The surface that this nanobody covered on fatty acid binding protein 1-B.1, from Danio, took in a helical stretch, the loop after it and a neighbouring run of strands and turns. The structures and binding effects I describe were all computed, and only experiments could confirm them.

The target sequence was: MPFSGKFELEKYEGWEEFMTAIGHQELLKKANDGKTQFEIQENGNDYCLTTRSGGKVLNNSFTIGQDTEIQMLSGDKVKTVVHKDGQKLKAALGNITLTWELLDENTLLITLSTADNVAYKRFSKRVA

The starting binder was: QVQLVETGGGLVQPGGSLRLSCTASGFTSSYNTMTWYRQAPGKQRELVAVIYINEGDTNYTDSVRGRFTISRDNTKNMVYLQMNSLKPEDTAVYYCNVFLNPSWGQGTQVTVSS

Folding the sequences together gives this model.
């Protein structure tokens, strides 16, 4: 299944639990609950990820296995390496894991998780 | 690795003021989100304030709103917490942190007592 495509956020879960677990609860900031688009362009080991949410456009480009910097919607930037394991892209952000996974041809799951498996999950549906 | 140093704590009477400082160093990334937390004896660490540096947006937990102000130094990697009208319930160790950093500094003790 190719990662390339456009996806729209359908649902999310675990935001408050995740932020509490990592000690970074933000009382007024919540996960976007609609109209978030995520576009992936996959060309060999090269990826361009575009997130469109609330009038913001966030672009990330990386090559599997090479040092990169990932910008989060918060505006924070984190140095990491993205690895590919089957239908899953995975990056370590210290003790936090960020993954992108195709659950099926039409479902993209993006997860932030702790080592204790407290997770913030975003489910997006392919629209193109 | 990020290194966080909190300073400015101390003993103060009810109604008094303190200004806490947070210096963050050792970054391999650029941060936009800075937070203050506190932990009272026997309690869990709780969020106090957040600042989004590029936007200038701030927010606070309800118990400190109107009394505490989070701010930054435009020329330094420093973030402040101005604490006014302090109450005994504000007694805690105060910690700052940056987004997605699992490590904590030693904190700075604030004690509000008559």

I number each chain sequentially, without an antibody scheme. Every variant was built on, and compared with, the best design so far, which I call the template.

We began with L100Y in CDR3, where the binder's leucine rested against the target's Ile22. For this binder, the mutation was predicted to hinder binding. No reliable pose emerged, so I can only suggest that a rigid aromatic ring fitted this hydrophobic spot less well.

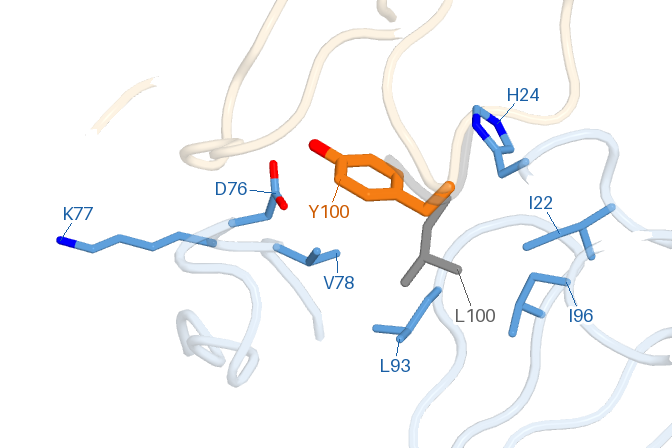
L100Y is shown near the target's Ile22 and Ile96, with the old side chain gray, the new one orange and target residues blue. Only one of the repeated predictions is pictured each time, with dashes for its possible hydrogen bonds; a bond that most other predictions lack is treated as absent in the text.

S29L changed a CDR1 serine that hydrogen-bonded to the target backbone at Lys77 and Lys79 and touched Lys77 and Val78. When it was introduced, predicted binding was greatly weakened. The complex could not be modelled with confidence, but leucine has no hydroxyl to offer a strand's exposed backbone, which may have mattered.

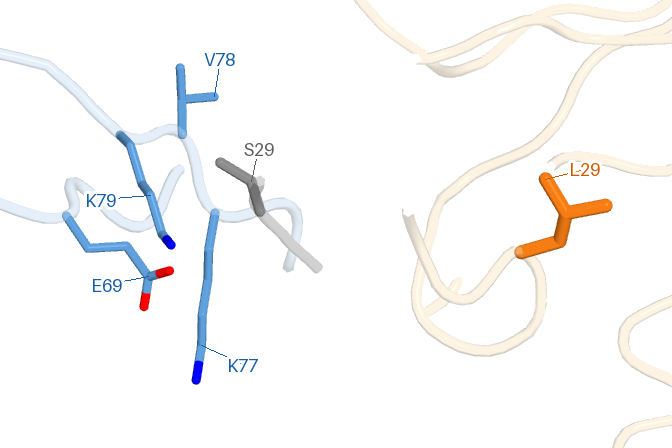
S29L is shown with the target's Glu69, Lys77, Val78 and Lys79.

N101R replaced a CDR3 asparagine whose backbone hydrogen-bonded to the target's His24. For this variant, predicted affinity fell. There was no trustworthy pose, and since arginine could in principle make the same backbone bond, the contacts did not explain the result.

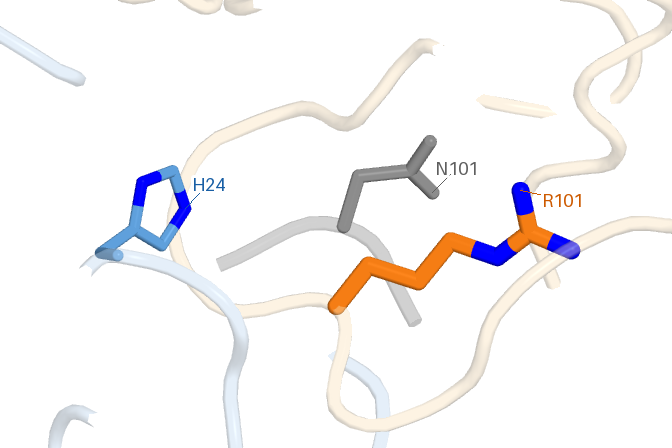
N101R is shown beside the target's His24.

T28Y altered a CDR1 threonine that lay against the target's Lys79. The computed outcome was a gain, and this variant became the template. The tyrosine settled on the target's Asp76 and Val78, while the binder's Phe27 formed a backbone-to-backbone hydrogen bond with Lys79. The binder's Ser29 gave up its contacts with Val78 and the Lys79 backbone. I infer that the broad ring helped CDR1 shift into a better fit along the strand.

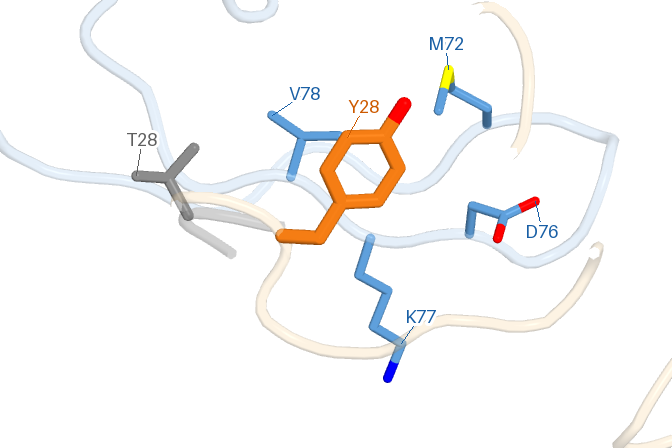
T28Y is shown with the target's Met72, Asp76, Lys77 and Val78.

F99Y added a hydroxyl to a CDR3 ring that sat on the target's Met72, Ser74 and Asp76. This mutation was predicted to help binding, and it joined T28Y in the template. Tyrosine kept the same partners, and the binder's Leu100 now reached the target's Phe18. No new hydrogen bond appeared, but a ring with a polar tip plausibly suited a patch that was part greasy and part polar.

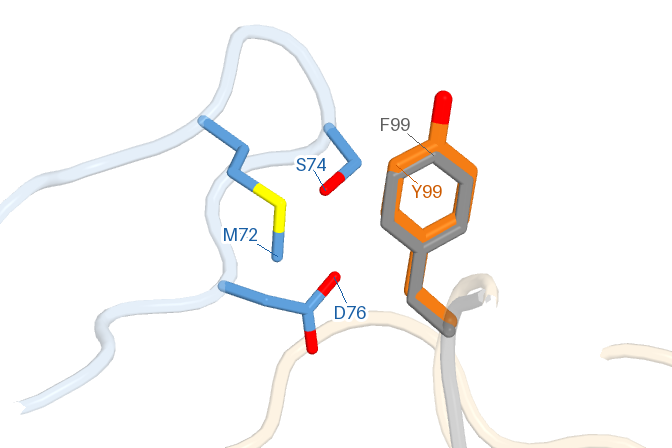
F99Y is shown with the target's Met72, Ser74 and Asp76.

L100F exchanged the binder's leucine, by now nestled against the target's helical Phe18, Met19 and Ile22, for phenylalanine. With this in the template, modelled binding was much weaker, and no dependable pose was found. Both aromatics had now fared badly here, which pointed to ring size and shape more than to tyrosine's hydroxyl.

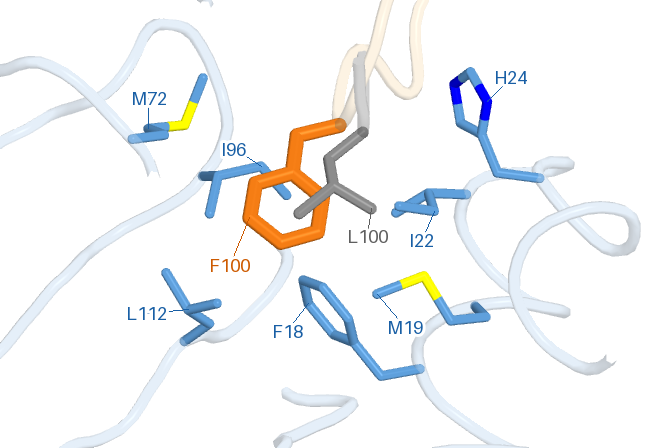
L100F is shown among target residues including Phe18, Met19 and Ile22.

Y99R put arginine in place of the binder's tyrosine on the target's Met72, Ser74 and Asp76. Predicted affinity fell sharply, and the binder could not be placed with confidence. You might have expected a salt bridge to Asp76, but the site seemed to prefer the flat face that phenylalanine and tyrosine share to a flexible, charged chain.

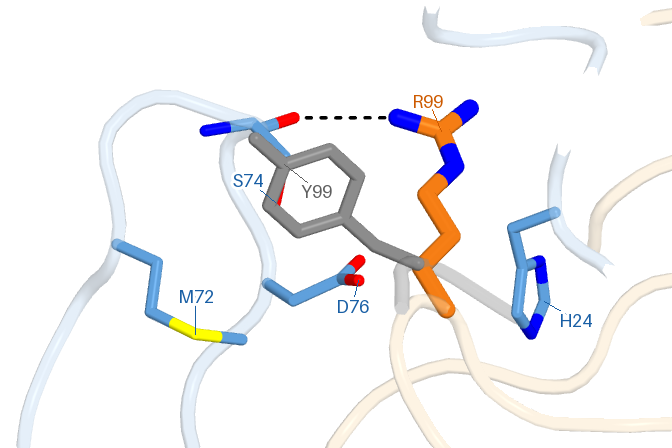
Y99R is shown with the target's His24, Met72, Ser74 and Asp76.

S30R changed a CDR1 serine that paired backbone to backbone with the target's Lys77. The computed result was a large loss. The backbone bond survived and arginine lay along Lys77, but that brought positive charges together, and repulsion was a likely cause. Farther away, the binder's framework Tyr37 lost hold of the target's His24 and Gln25.

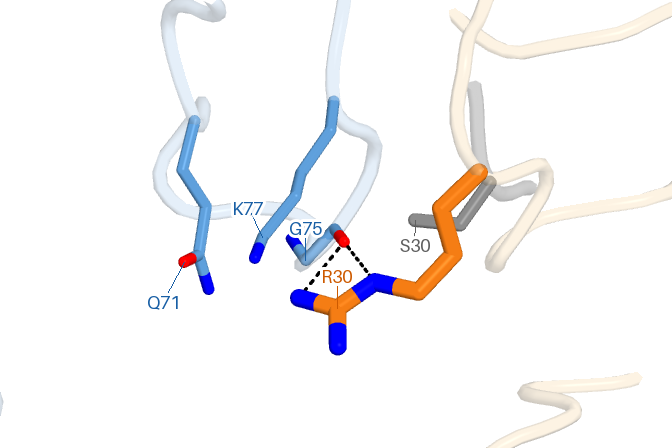
S30R is shown with the target's Gln71, Gly75 and Lys77.

P102I replaced a CDR3 proline that touched the target's Ile22 and Ile96. It was predicted to hinder binding. Isoleucine kept those partners and added Asn95, yet the binder's Tyr37 came away from the target's Gln25, and its Leu47 moved a backbone hydrogen bond from Gln25 to Glu26. Proline's ring restrains the backbone, and losing that restraint may have cost more than the added contact repaid.

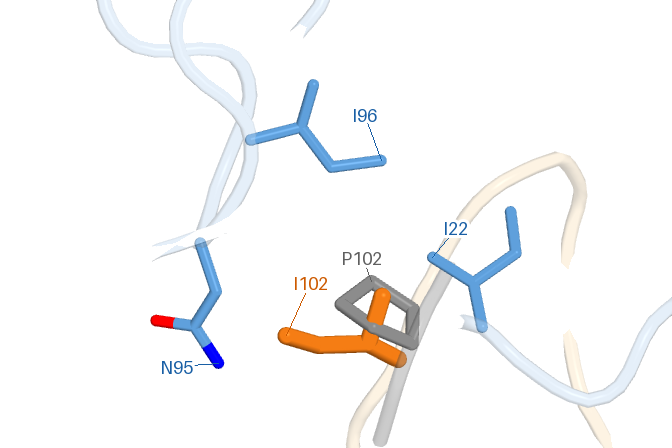
P102I is shown with the target's Ile22, Asn95 and Ile96.

P102S swapped that same proline, on the target's Ile22 and Ile96, for a small polar residue. On its introduction, predicted binding weakened. Serine touched only Ile22, while the binder's Leu100 slipped off Ile22 and its Asn97 lost a hydrogen bond to the target's His24. Together with the isoleucine result, this suggested that proline both covered hydrophobic surface and held CDR3 in shape.

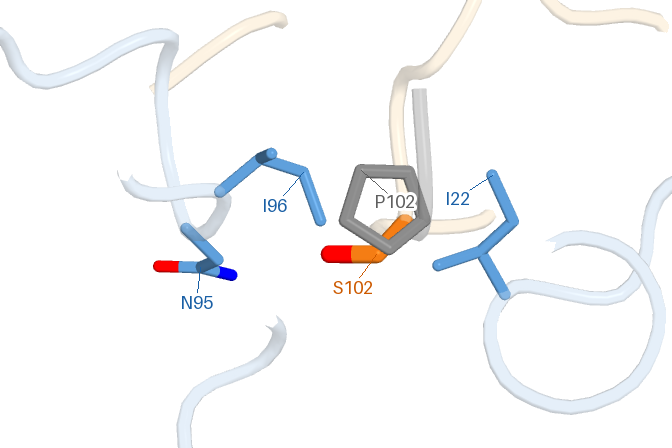
P102S is shown with the target's Ile22, Asn95 and Ile96.

N101R then came up on the template carrying T28Y/F99Y, where the binder's asparagine still bonded through its backbone to the target's His24. Predicted affinity dropped steeply. Again no credible pose emerged, so the cause stayed open, but the two tyrosines had not made arginine acceptable.

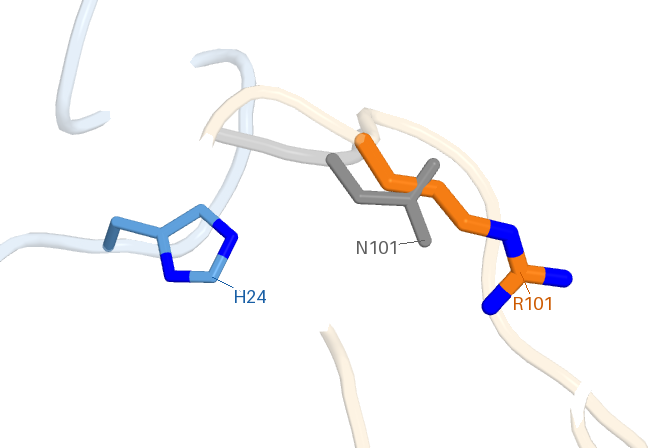
N101R is shown on this template next to the target's His24.

E55D shortened a CDR2 glutamate that formed a salt bridge with the target's Lys56. Against the template, the computed outcome was a heavy loss, with no convincing model of the complex. The charge was unchanged, so reach was the natural suspect: aspartate is shorter by a methylene and may have fallen short of the lysine.

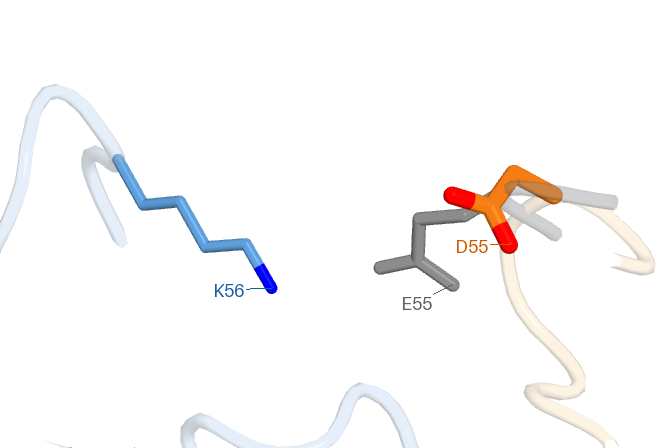
E55D is shown beside the target's Lys56.

N101G removed the side chain from the CDR3 residue whose backbone bonded to the target's His24. This was predicted to hinder binding severely. Glycine only grazed the target's Ile22, and the backbones of the binder's Val98 and Tyr99 took over bonding to His24. The binder's Tyr37 left His24 and Gln25 for the Gly23 backbone. Since neither glycine nor arginine could stand in, asparagine perhaps supported a particular loop conformation.

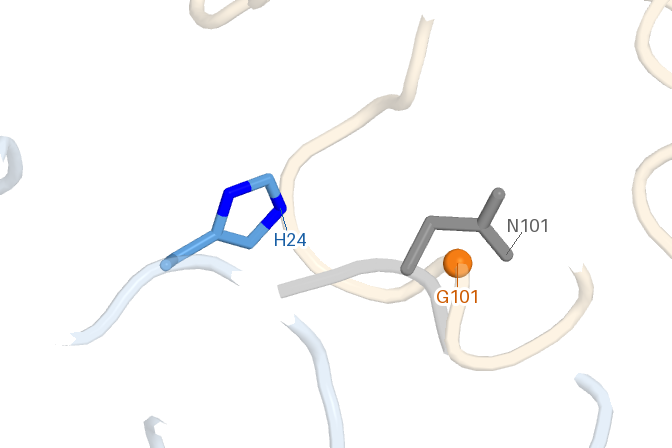
N101G is shown beside the target's His24.

S29R revisited the binder's Ser29, which in this template hydrogen-bonded to the target's Glu69 and the Lys77 backbone and touched Lys79. When arginine went in, modelled binding weakened. It made a salt bridge with Glu69, but sat close to the positive Lys79 and lost the bonds to Lys77. The binder's Phe27 also left the target's Val78 and Leu93, and its Tyr28 left Met72. With leucine disfavored earlier, this position appeared to need something small and polar.

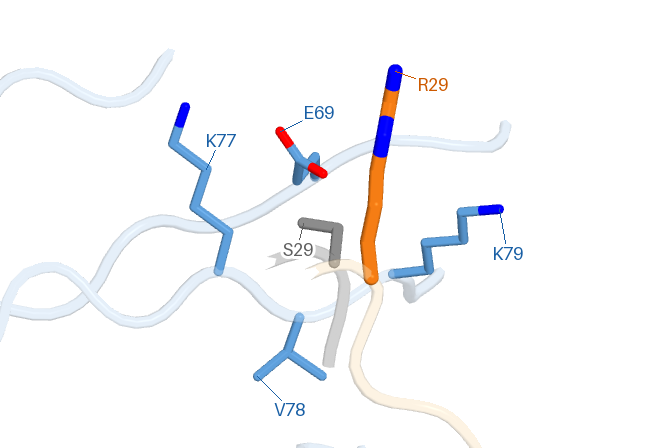
S29R is shown with the target's Glu69, Lys77, Val78 and Lys79.

N32H changed a CDR1 asparagine that hydrogen-bonded to the target's Ser74 backbone, lay against Gly75 and Asp76, and bonded to Asp76 through its own backbone. Predicted affinity fell a long way, and no reliable pose was obtained. Histidine can hydrogen-bond too, but its bulkier ring probably could not reproduce the amide's geometry against this tight turn.

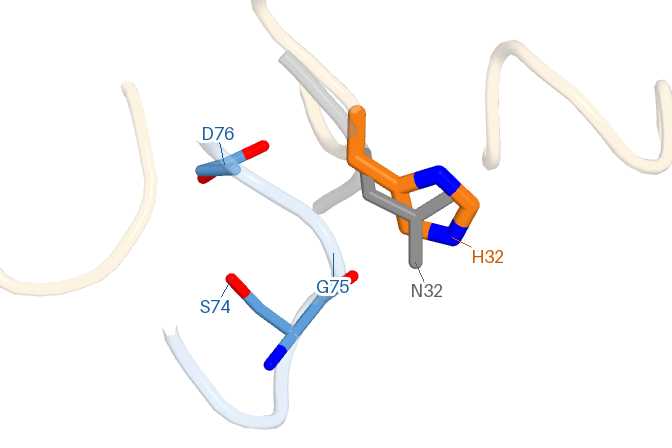
N32H is shown with the target's Ser74, Gly75 and Asp76.

S30Y placed tyrosine at the binder's Ser30, which paired through its backbone with the target's Lys77. The computed outcome was a gain, and the mutation was kept. Tyrosine preserved the backbone bond and lay against Lys77, although the binder's Tyr28 lost contact with Met72 and its Ser29 gave up a side-chain bond to the Lys77 backbone. Arginine had also touched Lys77, so the likely difference was that a neutral ring could cover lysine's hydrocarbon stem without repelling its charge.

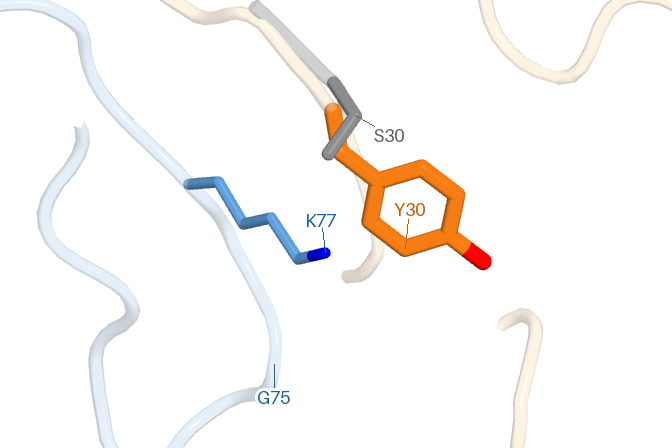
S30Y is shown with the target's Gly75 and Lys77.

The best design overall therefore carried T28Y/S30Y/F99Y. It had a confidently modelled interface and was predicted to bind far better than the starting nanobody.

Its sequence was: QVQLVETGGGLVQPGGSLRLSCTASGFYSYYNTMTWYRQAPGKQRELVAVIYINEGDTNYTDSVRGRFTISRDNTKNMVYLQMNSLKPEDTAVYYCNVYLNPSWGQGTQVTVSS

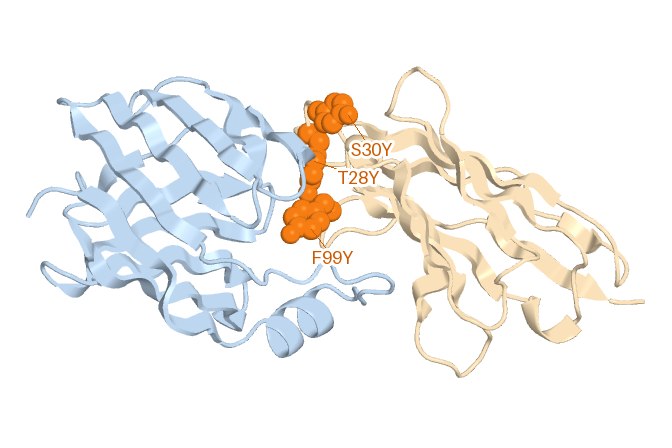
The whole final complex is shown with the target pale blue, the binder pale orange and the side chains that differ from the start as orange spheres.

So what did this target want from a binder? Along its strand from Lys77 to Lys79, the predictions favored a CDR1 that paired backbone to backbone, with tyrosines at binder positions 28 and 30 and a small, polar serine between them. At the target's turn from Ser74 to Asp76, they favored the binder's Asn32 and an aromatic ring at 99, preferably tyrosine, which also covered the target's Met72.

On the helical side, the predictions favored leucine at binder position 100 for the hydrophobic patch around Phe18, Met19 and Ile22, asparagine at 101 beside the target's His24, and proline at 102 against its Ile22 and Ile96. In CDR2, they favored the full reach of Glu55 toward the target's Lys56. The binder's Phe27 and Thr33, and its framework Tyr37, Leu47 and Trp104, also contributed to the modelled interface but were never varied.

The predictions argued against aromatic rings at binder position 100, larger residues at 29 or 32, a shorter acid at 55 and loosening CDR3 at 101 or 102. They also disfavored arginine wherever it was tried, including beside the target's lysines, where even a new salt bridge was not enough.